Side-chain replacements in a minibinder against 2-ODD-C23.2

The target was homoarginine-6-hydroxylase 2-ODD-C23.2 from Arabidopsis thaliana.

Target sequence: MVIYHRKVVFTYVRAKRFYHFLNIEMVTDFKSLLPVIDISPLLAKCDDFDMAEDAGVVEVVGKLDRACRDVGFFYVIGHGISDDLINKVKEMTHQFFELPYEEKLKIKITPTAGYRGYQRIGVNFTSGKQDMHEAIDCYREFKQGKHGDIGKVLEGPNQWPGNPQEYKDLMEKYIKLCTDLSRNILRGISLALGGSPYEFEGKMLRDPFWVMRIIGYPGVNQENVIGCGAHTDYGLLTLINQDDDKTALQVKNVDGDWIPAIPIPGSFICNIGDMLTILSNGVYQSTLHKVINNSPKYRVCVAFFYETNFEAEVEPLDIFKEKHPRKETSQVAKRVVYGQHLINKVLTTFANLVENS

Starting binder sequence: SEELIKQAEWLLLEVKFLIFEARMLMEQGDLEEARRLLQEATELINKAQEIVDRALKLNPDSEEAKRLLEEVKKLIDRLEQLLEEIKN

Predicted structure:
Amino acid sequence: MVIYHRKVVFTYVRAKRFYHFLNIEMVTDFKSLLPVIDISPLLAKCDDFDMAEDAGVVEVVGKLDRACRDVGFFYVIGHGISDDLINKVKEMTHQFFELPYEEKLKIKITPTAGYRGYQRIGVNFTSGKQDMHEAIDCYREFKQGKHGDIGKVLEGPNQWPGNPQEYKDLMEKYIKLCTDLSRNILRGISLALGGSPYEFEGKMLRDPFWVMRIIGYPGVNQENVIGCGAHTDYGLLTLINQDDDKTALQVKNVDGDWIPAIPIPGSFICNIGDMLTILSNGVYQSTLHKVINNSPKYRVCVAFFYETNFEAEVEPLDIFKEKHPRKETSQVAKRVVYGQHLINKVLTTFANLVENS
Amino acid sequence: SEELIKQAEWLLLEVKFLIFEARMLMEQGDLEEARRLLQEATELINKAQEIVDRALKLNPDSEEAKRLLEEVKKLIDRLEQLLEEIKN
């Protein structure tokens, strides 16, 4: 590292790039950096039935495989979602969270609202520690009765802010785009695991549920305030759209070190979840991450969670059991019913929310 | 109309699975099984086309149904190409 470290510092002084503070021609140990993946070659071919043979797709698939085997977090560029839309989502979210508390409470989370809506600062806990954030919880909407008695808990519309007035329309457009983007990234991940492009679009996966958490982290006067405690994500894939001007997200790498996820303007941060770990037969592991706030500035993060079908019984896919036989793990013996788990988390979260109010 | 679109999407996805599997079998030299899968895919794509046509009759302005119709056309052409490759 000594000789290579000097080249890194020298290149950093000459370059003003967010993610190019190193001279990349001389590959070093980049354990402190997350991969940046340009997925535009994948997106150009992801609807083509011969996409697996395209040289550009093969290159992206290789990068996805390495990222998912290593840290399980990466930046996505070349994703085709406009900077204007990405920034408007954050700008309107800032505008809502700046409203008086009484205005935000008009859409507060309640059982009658299907556990959708606003949560005030300080009522969420992760592993027994208070999370210093406020949020709006949104879920995919579905017809009454579609998911039986279990699904009744989440029936009804999302509670979108009426101020700014265009918030609902903007977010519904954004959700559609994030859903399509997540599906296309998962086609690349499926190829990376050695399957067809469509392994994550089987009967229990092709009508995905989604969750969106629209999160505000208040500015703090002290260091190391927990914005969100350490956790893994439950679903398949998460897309994170966050403010560009402060680093608060930290990711645990394979060596057990917490590394910063420095914002890259115009990118999504993308990570894999627990259901993908199960479906991949453990080849890809979901990653612990947390939010630690050290900034006096208010910070917004819009997290989109691409999940399985609501009624999915999740177990390793047969093709991945064949291609990646496990030596030992208790994870493959477990069948998880996604909708039951989601409802249990929703009810537990709300009960804790009421208790700590 | 939204239900018809979802049914068509799921059929087209099944067609894509079958095509991918058939191509793998062709590379392995198992042409008889590959032909069987392509014939099944042809039956499914014809059903998907009927469903998309019905969706367009109910809502001629549906951009989703129009996109699905274009995908049906592409998959039909691909199925014909693959079935011809097996003959040769």

All structures and binding effects described here were predicted by computation and are not experimental findings.

Trial 1. W10Y and R78Q were made in the starting binder, the first parent. W10, on helix 1, had rested against target R206 and D207, and R78, on helix 3, against target F49. Relative to the parent, the pair made a poorer predicted binder and was discarded. The variant could not be placed reliably on the target. The broad indole, the long arginine side chain or both may have supplied needed packing.

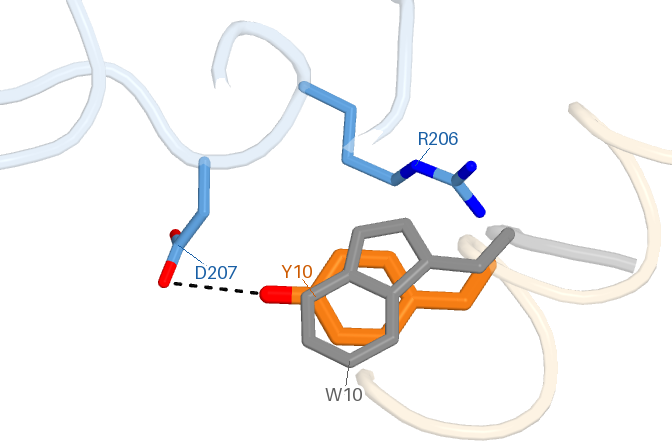
W10Y near target R206 and D207, with the old side chain gray, the new one orange and target residues blue. Dashes in these pictures mark polar contacts in a single prediction; the text follows the consensus of the predictions, so the two can differ.

Trial 2. K6R and F17Y altered helix 1, where K6 had lain near the like-charged target R140 and F17 had touched target Y198, E199 and G202. The change was predicted to help binding, and the variant became the parent. R6 lay near both R140 and K146 of the target, while Y17 rested against target S196. These contacts did not readily explain the gain.

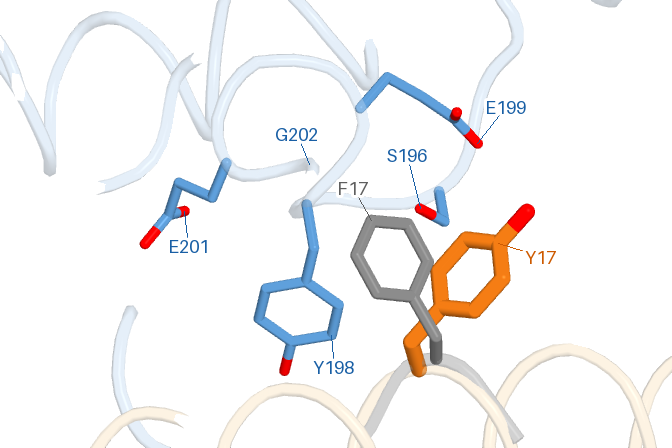
F17Y with target S196, Y198, E199, E201 and G202.

Trial 3. Y17V and R23Y replaced the ring touching target S196 and an arginine that formed salt bridges with target D50 and E53. Predicted binding went down sharply, and the parent was kept. No dependable binding geometry emerged. Tyrosine cannot supply a positive charge to the acidic pair, and valine has less reach than an aromatic ring, so either replacement could have been costly.

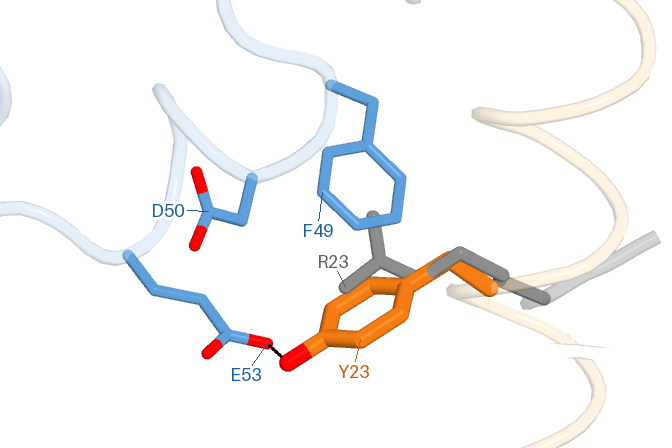
R23Y with target F49, D50 and E53.

Trial 4. R6K and E27R changed two residues that faced like charges: R6 near target R140 and K146, and E27 near target E53. Benchmarked against the parent, the variant ranked higher for predicted binding and replaced it. K6 grazed target D207, and R27 formed a salt bridge with target E53. Reduced repulsion at either site may have helped in this background, although the two effects were not separated.

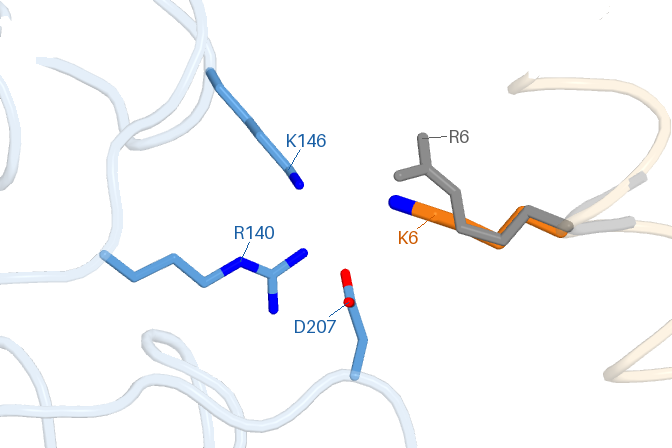
R6K with target R140, K146 and D207.

Trial 5. E21L was combined with R27E. E21 had made no persistent target contact, whereas R27 had paired with target E53. The replacements made a slightly poorer predicted binder than the parent and were dropped. Neither L21 nor E27 engaged the target consistently, and binder Y17 lost a contact it had made with target Y198 in this parent. That loss or the missing salt bridge could account for the small decline.

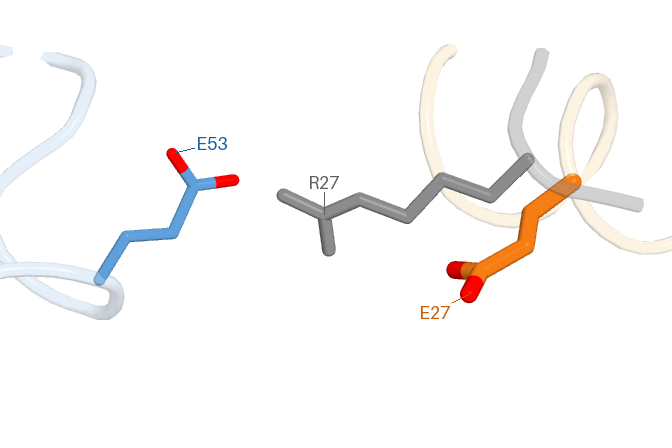
R27E, made alongside E21L, with target E53.

Trial 6. R27E was next paired with Q81R, changing the partner of target E53 and a helix 3 residue with no regular target contact. The change hurt modelled binding, so the parent stood. Neither new side chain held a contact with the target. Loss of the salt bridge was a plausible cause, but an indirect effect of R81 could not be excluded.

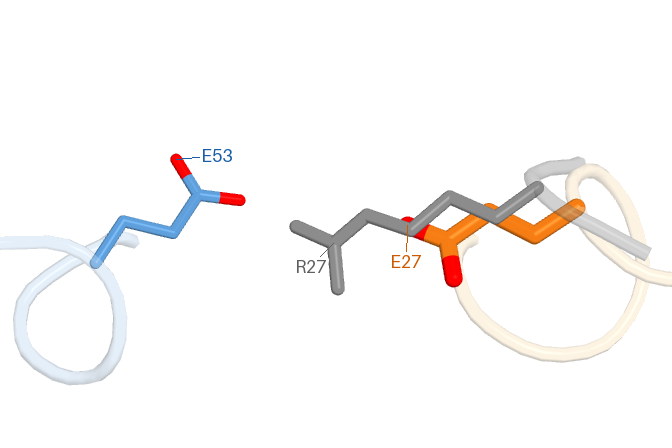
R27E, made alongside Q81R, with target E53.

Trial 7. L13Y accompanied R27E. L13 had nestled against target Y198 and E201, and R27 had bridged to target E53. Computed binding fell steeply, and both replacements were discarded. The arrangement of the complex was too uncertain to assign contacts. Because R27E had accompanied smaller losses before, the tyrosine was the likelier culprit, perhaps being too bulky for the space that leucine filled.

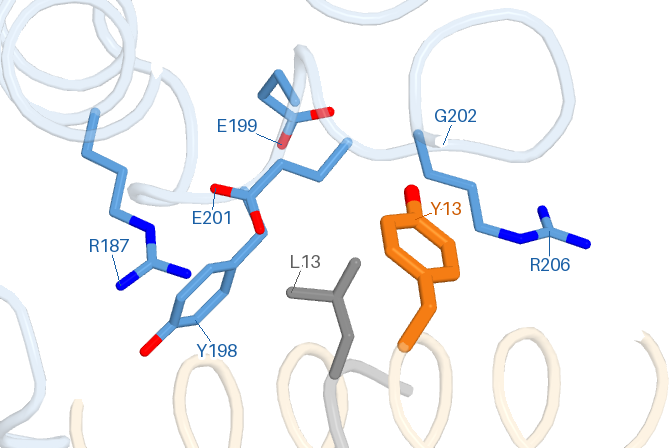
L13Y with target R187, Y198, E199, E201, G202 and R206.

Trial 8. I19M was made together with R27E. I19 had only brushed target F49, while R27 had paired with target E53. Against the parent, the variant ranked higher for predicted binding and was carried forward. M19 packed against target F49, as binder R23 and L82 now did, although binder L75 lost that contact. E27 again faced the like charge of target E53. Rearranged packing around the phenyl ring, possibly allowed by the flexible methionine, appeared to outweigh the lost salt bridge.

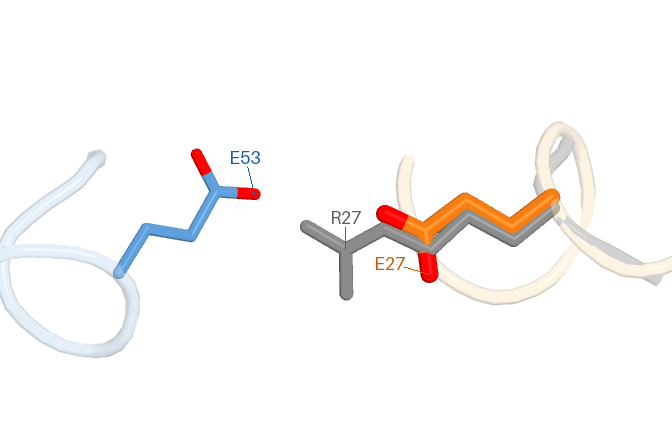
R27E, made alongside I19M, with target E53.

Trial 9. E14D shortened a side chain that had no lasting target contact, and M19I reverted the methionine lying against target F49. Together they made a slightly better predicted binder, which became the parent. D14 formed a salt bridge with target R206. Binder I19, R23 and L82 no longer held target F49, and K6 lost a salt bridge it had made with target D207. The shorter acid probably placed its carboxylate well enough to offset those losses.

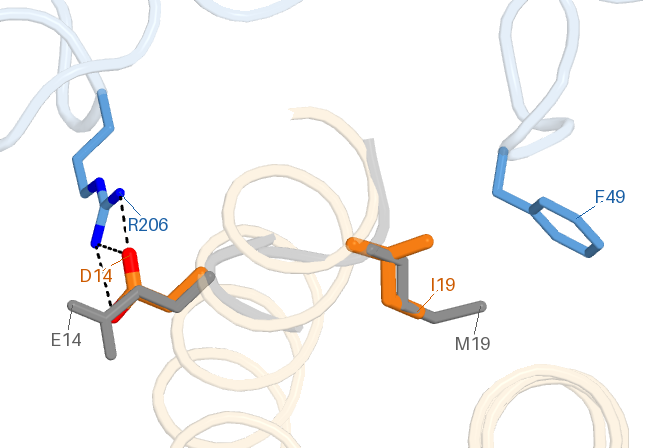
E14D and M19I with target F49 and R206.

Trial 10. D14E and I19L changed the partner of target R206 and an isoleucine without a stable target contact. The change was predicted to hurt binding and was not retained. L19 reached target F49, but E14 made no salt bridge, and binder L13 lost its packing against target Y198 and E201. Binder K16 also left the vicinity of target R187. The result suggested that the length of the acid at position 14 mattered more than added contact at position 19.

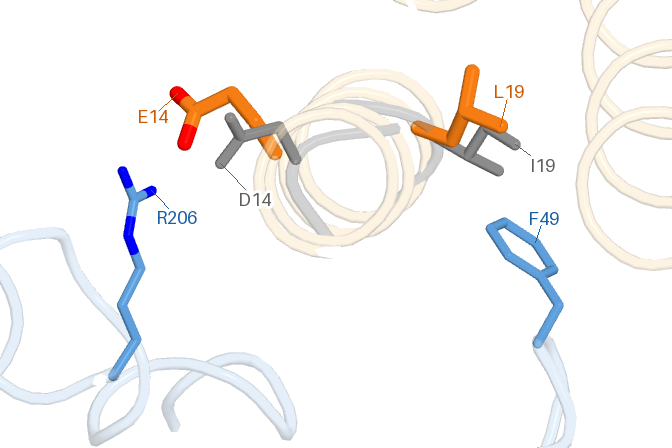
D14E and I19L with target F49 and R206.

Trial 11. D14E and R23K preserved the charges of residues that had bridged to target R206 and E53, respectively. Predicted binding went down, leaving the parent in place. K23 kept the bridge to target E53, whereas E14 found no steady partner. Binder W10 lost contact with target D207 and L13 with target E201, although K16 moved from target R187 to a backbone hydrogen bond with target D47. The shared D14E was the simplest explanation for this decline and the previous one.

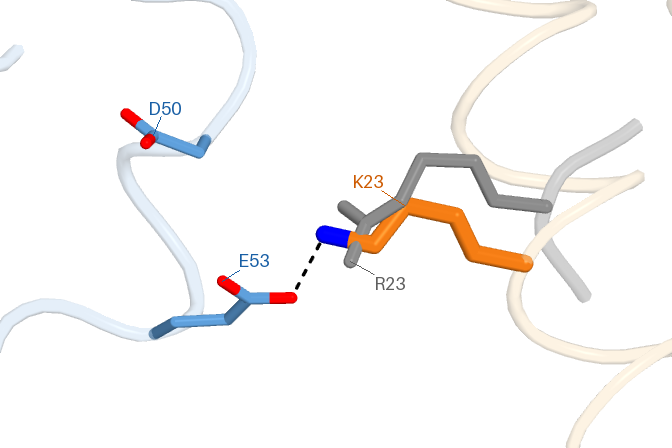
R23K with target D50 and E53.

Trial 12. K6E was combined with D14E. K6 had sat near the positive target residues R140 and K146, and D14 had paired with target R206. Compared with the parent, the variant ranked far lower for predicted binding and was rejected. It adopted no reliable position on the target. The drop exceeded those of the other D14E variants, which pointed to an added cost of K6E that the neighbouring positive charges did not explain.

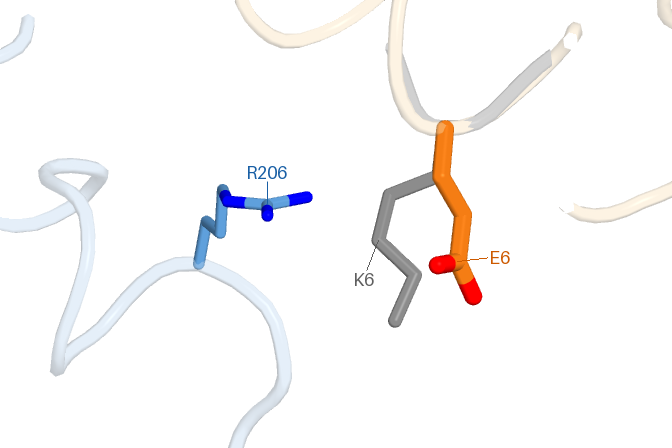
K6E, with the old binder laid onto the new pose and target R206 drawn.

Trial 13. E9D, K16R, E21Y and L75A were introduced together. E9 and E21 had lacked consistent target contacts, K16 had touched target Y198 near target R187, and L75 had rested on target F49. The replacements made a far better predicted binder, and all four entered the parent. R16 hydrogen-bonded to the backbone of target D47 and packed against target D47, F49 and Y198. Y21 lay against target S196 and hydrogen-bonded to its backbone and to target E199. A75 still touched target F49, now joined by I19, while Y17 left target S196 and D9 remained unengaged. R16 and Y21 were plausible contributors, since both combined flat packing surfaces with hydrogen bonds, but no replacement was tested alone.

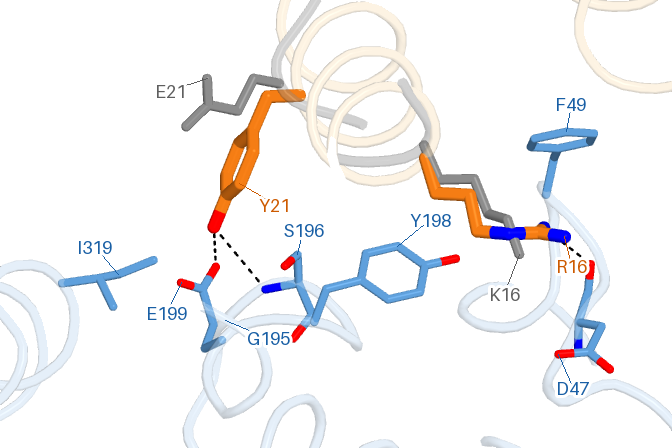
K16R and E21Y with target D47, F49, G195, S196, Y198, E199 and I319.

Trial 14. R16K and F20W replaced the arginine spanning target D47, F49 and Y198 and the ring lying on target S196 and P197. The change was about neutral for predicted binding, and the parent was kept. K16 retained only the packing against target Y198 and approached target R187. W20 added contacts with target A52 and L191, while binder Y17 lost target Y198. The wider reach of the indole may have balanced the losses.

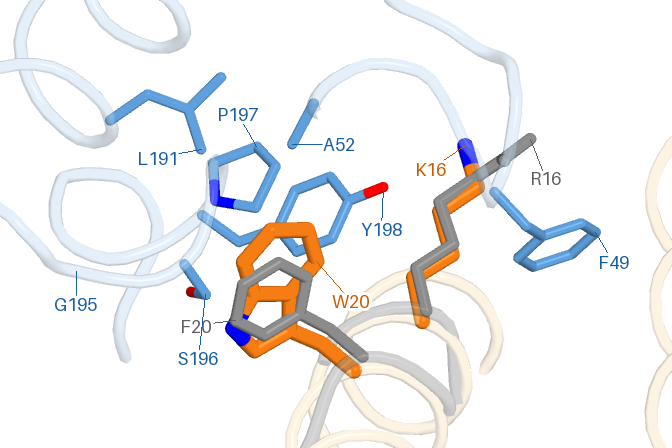
F20W and R16K with target F49, A52, L191, G195, S196, P197 and Y198.

Trial 15. R16K was joined by E27R and Q81R. R16 had contacted target D47, F49 and Y198, E27 had faced target E53, and Q81 had no steady partner. Predicted binding stayed roughly level, and the variant was not adopted. K16 kept the backbone hydrogen bond and both aromatic contacts, though it lay near target R187. R27 bridged to target E53, and R81 stayed unengaged. The restored bridge apparently added little or was offset by the other replacements.

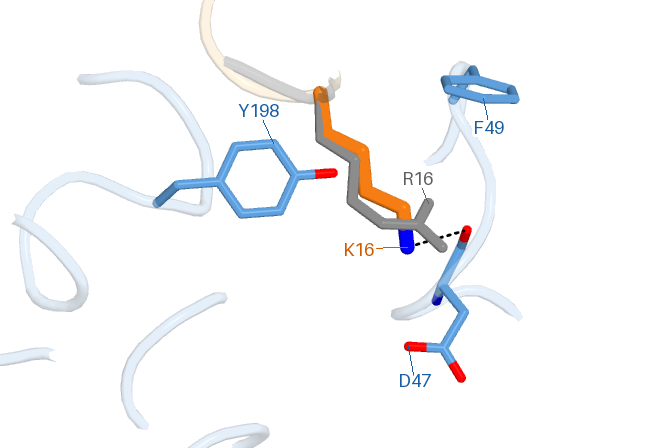
R16K with target D47, F49 and Y198.

Trial 16. R16K was combined with E71L and K74R on helix 3. R16 had spanned target D47, F49 and Y198, E71 had made no lasting contact, and K74 had skimmed target F49. Benchmarked against the parent, the variant ranked about equally for predicted binding and was set aside. K16 kept both aromatic contacts but lost the hydrogen bond and neared target R187. L71 touched target D47, while binder R74 and R67 formed salt bridges with target D48 and D47, respectively. These additions may have been worth little, or may only have compensated for the loss of R16.

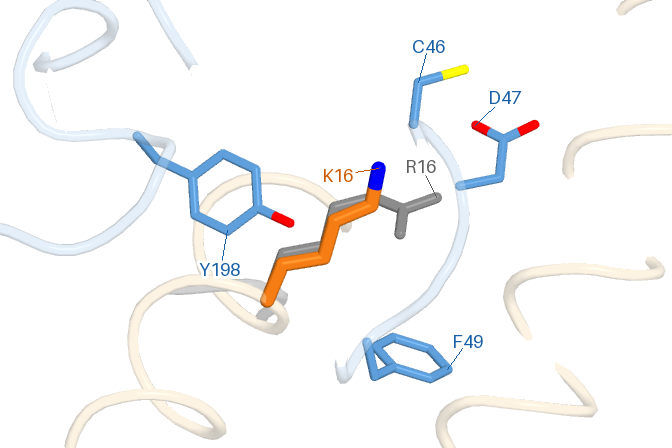
R16K with target C46, D47, F49 and Y198.

The best design was that of trial 13, which carried E9D, E14D, K16R, F17Y, E21Y and L75A. Its interface was modelled with confidence, and its predicted binding was far better than that of the start.

Final binder sequence: SEELIKQADWLLLDVRYLIFYARMLMEQGDLEEARRLLQEATELINKAQEIVDRALKLNPDSEEAKRLLEEVKKAIDRLEQLLEEIKN

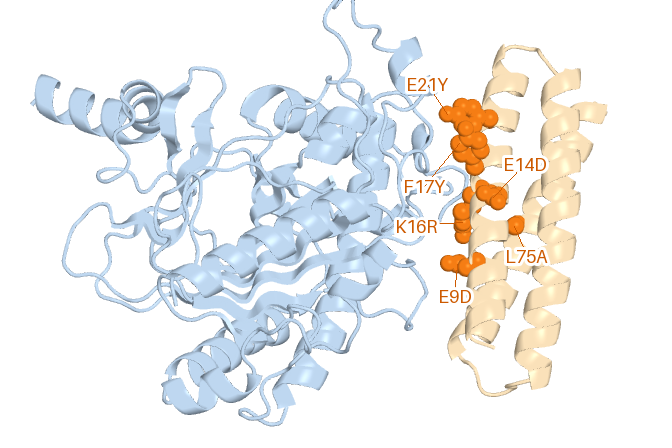
The whole final complex, with the target pale blue, the binder pale orange and side chains that differ from the start as orange spheres.

Overall, the predictions favored an interface carried by binder helix 1. Along the target loop from S196 to D207, they favored tryptophan at binder position 10, leucine at 13, a short acid at 14 for target R206, aromatic rings at 17 and 20, and a hydrogen-bonding tyrosine at 21. Along target D47 to E53, they favored a long positive side chain at binder position 16 and arginine at 23, with binder I19, A75 and R78 gathered around target F49. Variants with lysine at 16, including one with tryptophan at 20, fared about as well, and a salt bridge from position 27 was dispensable.

The predictions disfavored tyrosine at 13, glutamate at 6, a return to glutamate at 14, and the pairs W10Y with R78Q and Y17V with R23Y. Because every trial combined replacements, each preference at a single position remained an inference.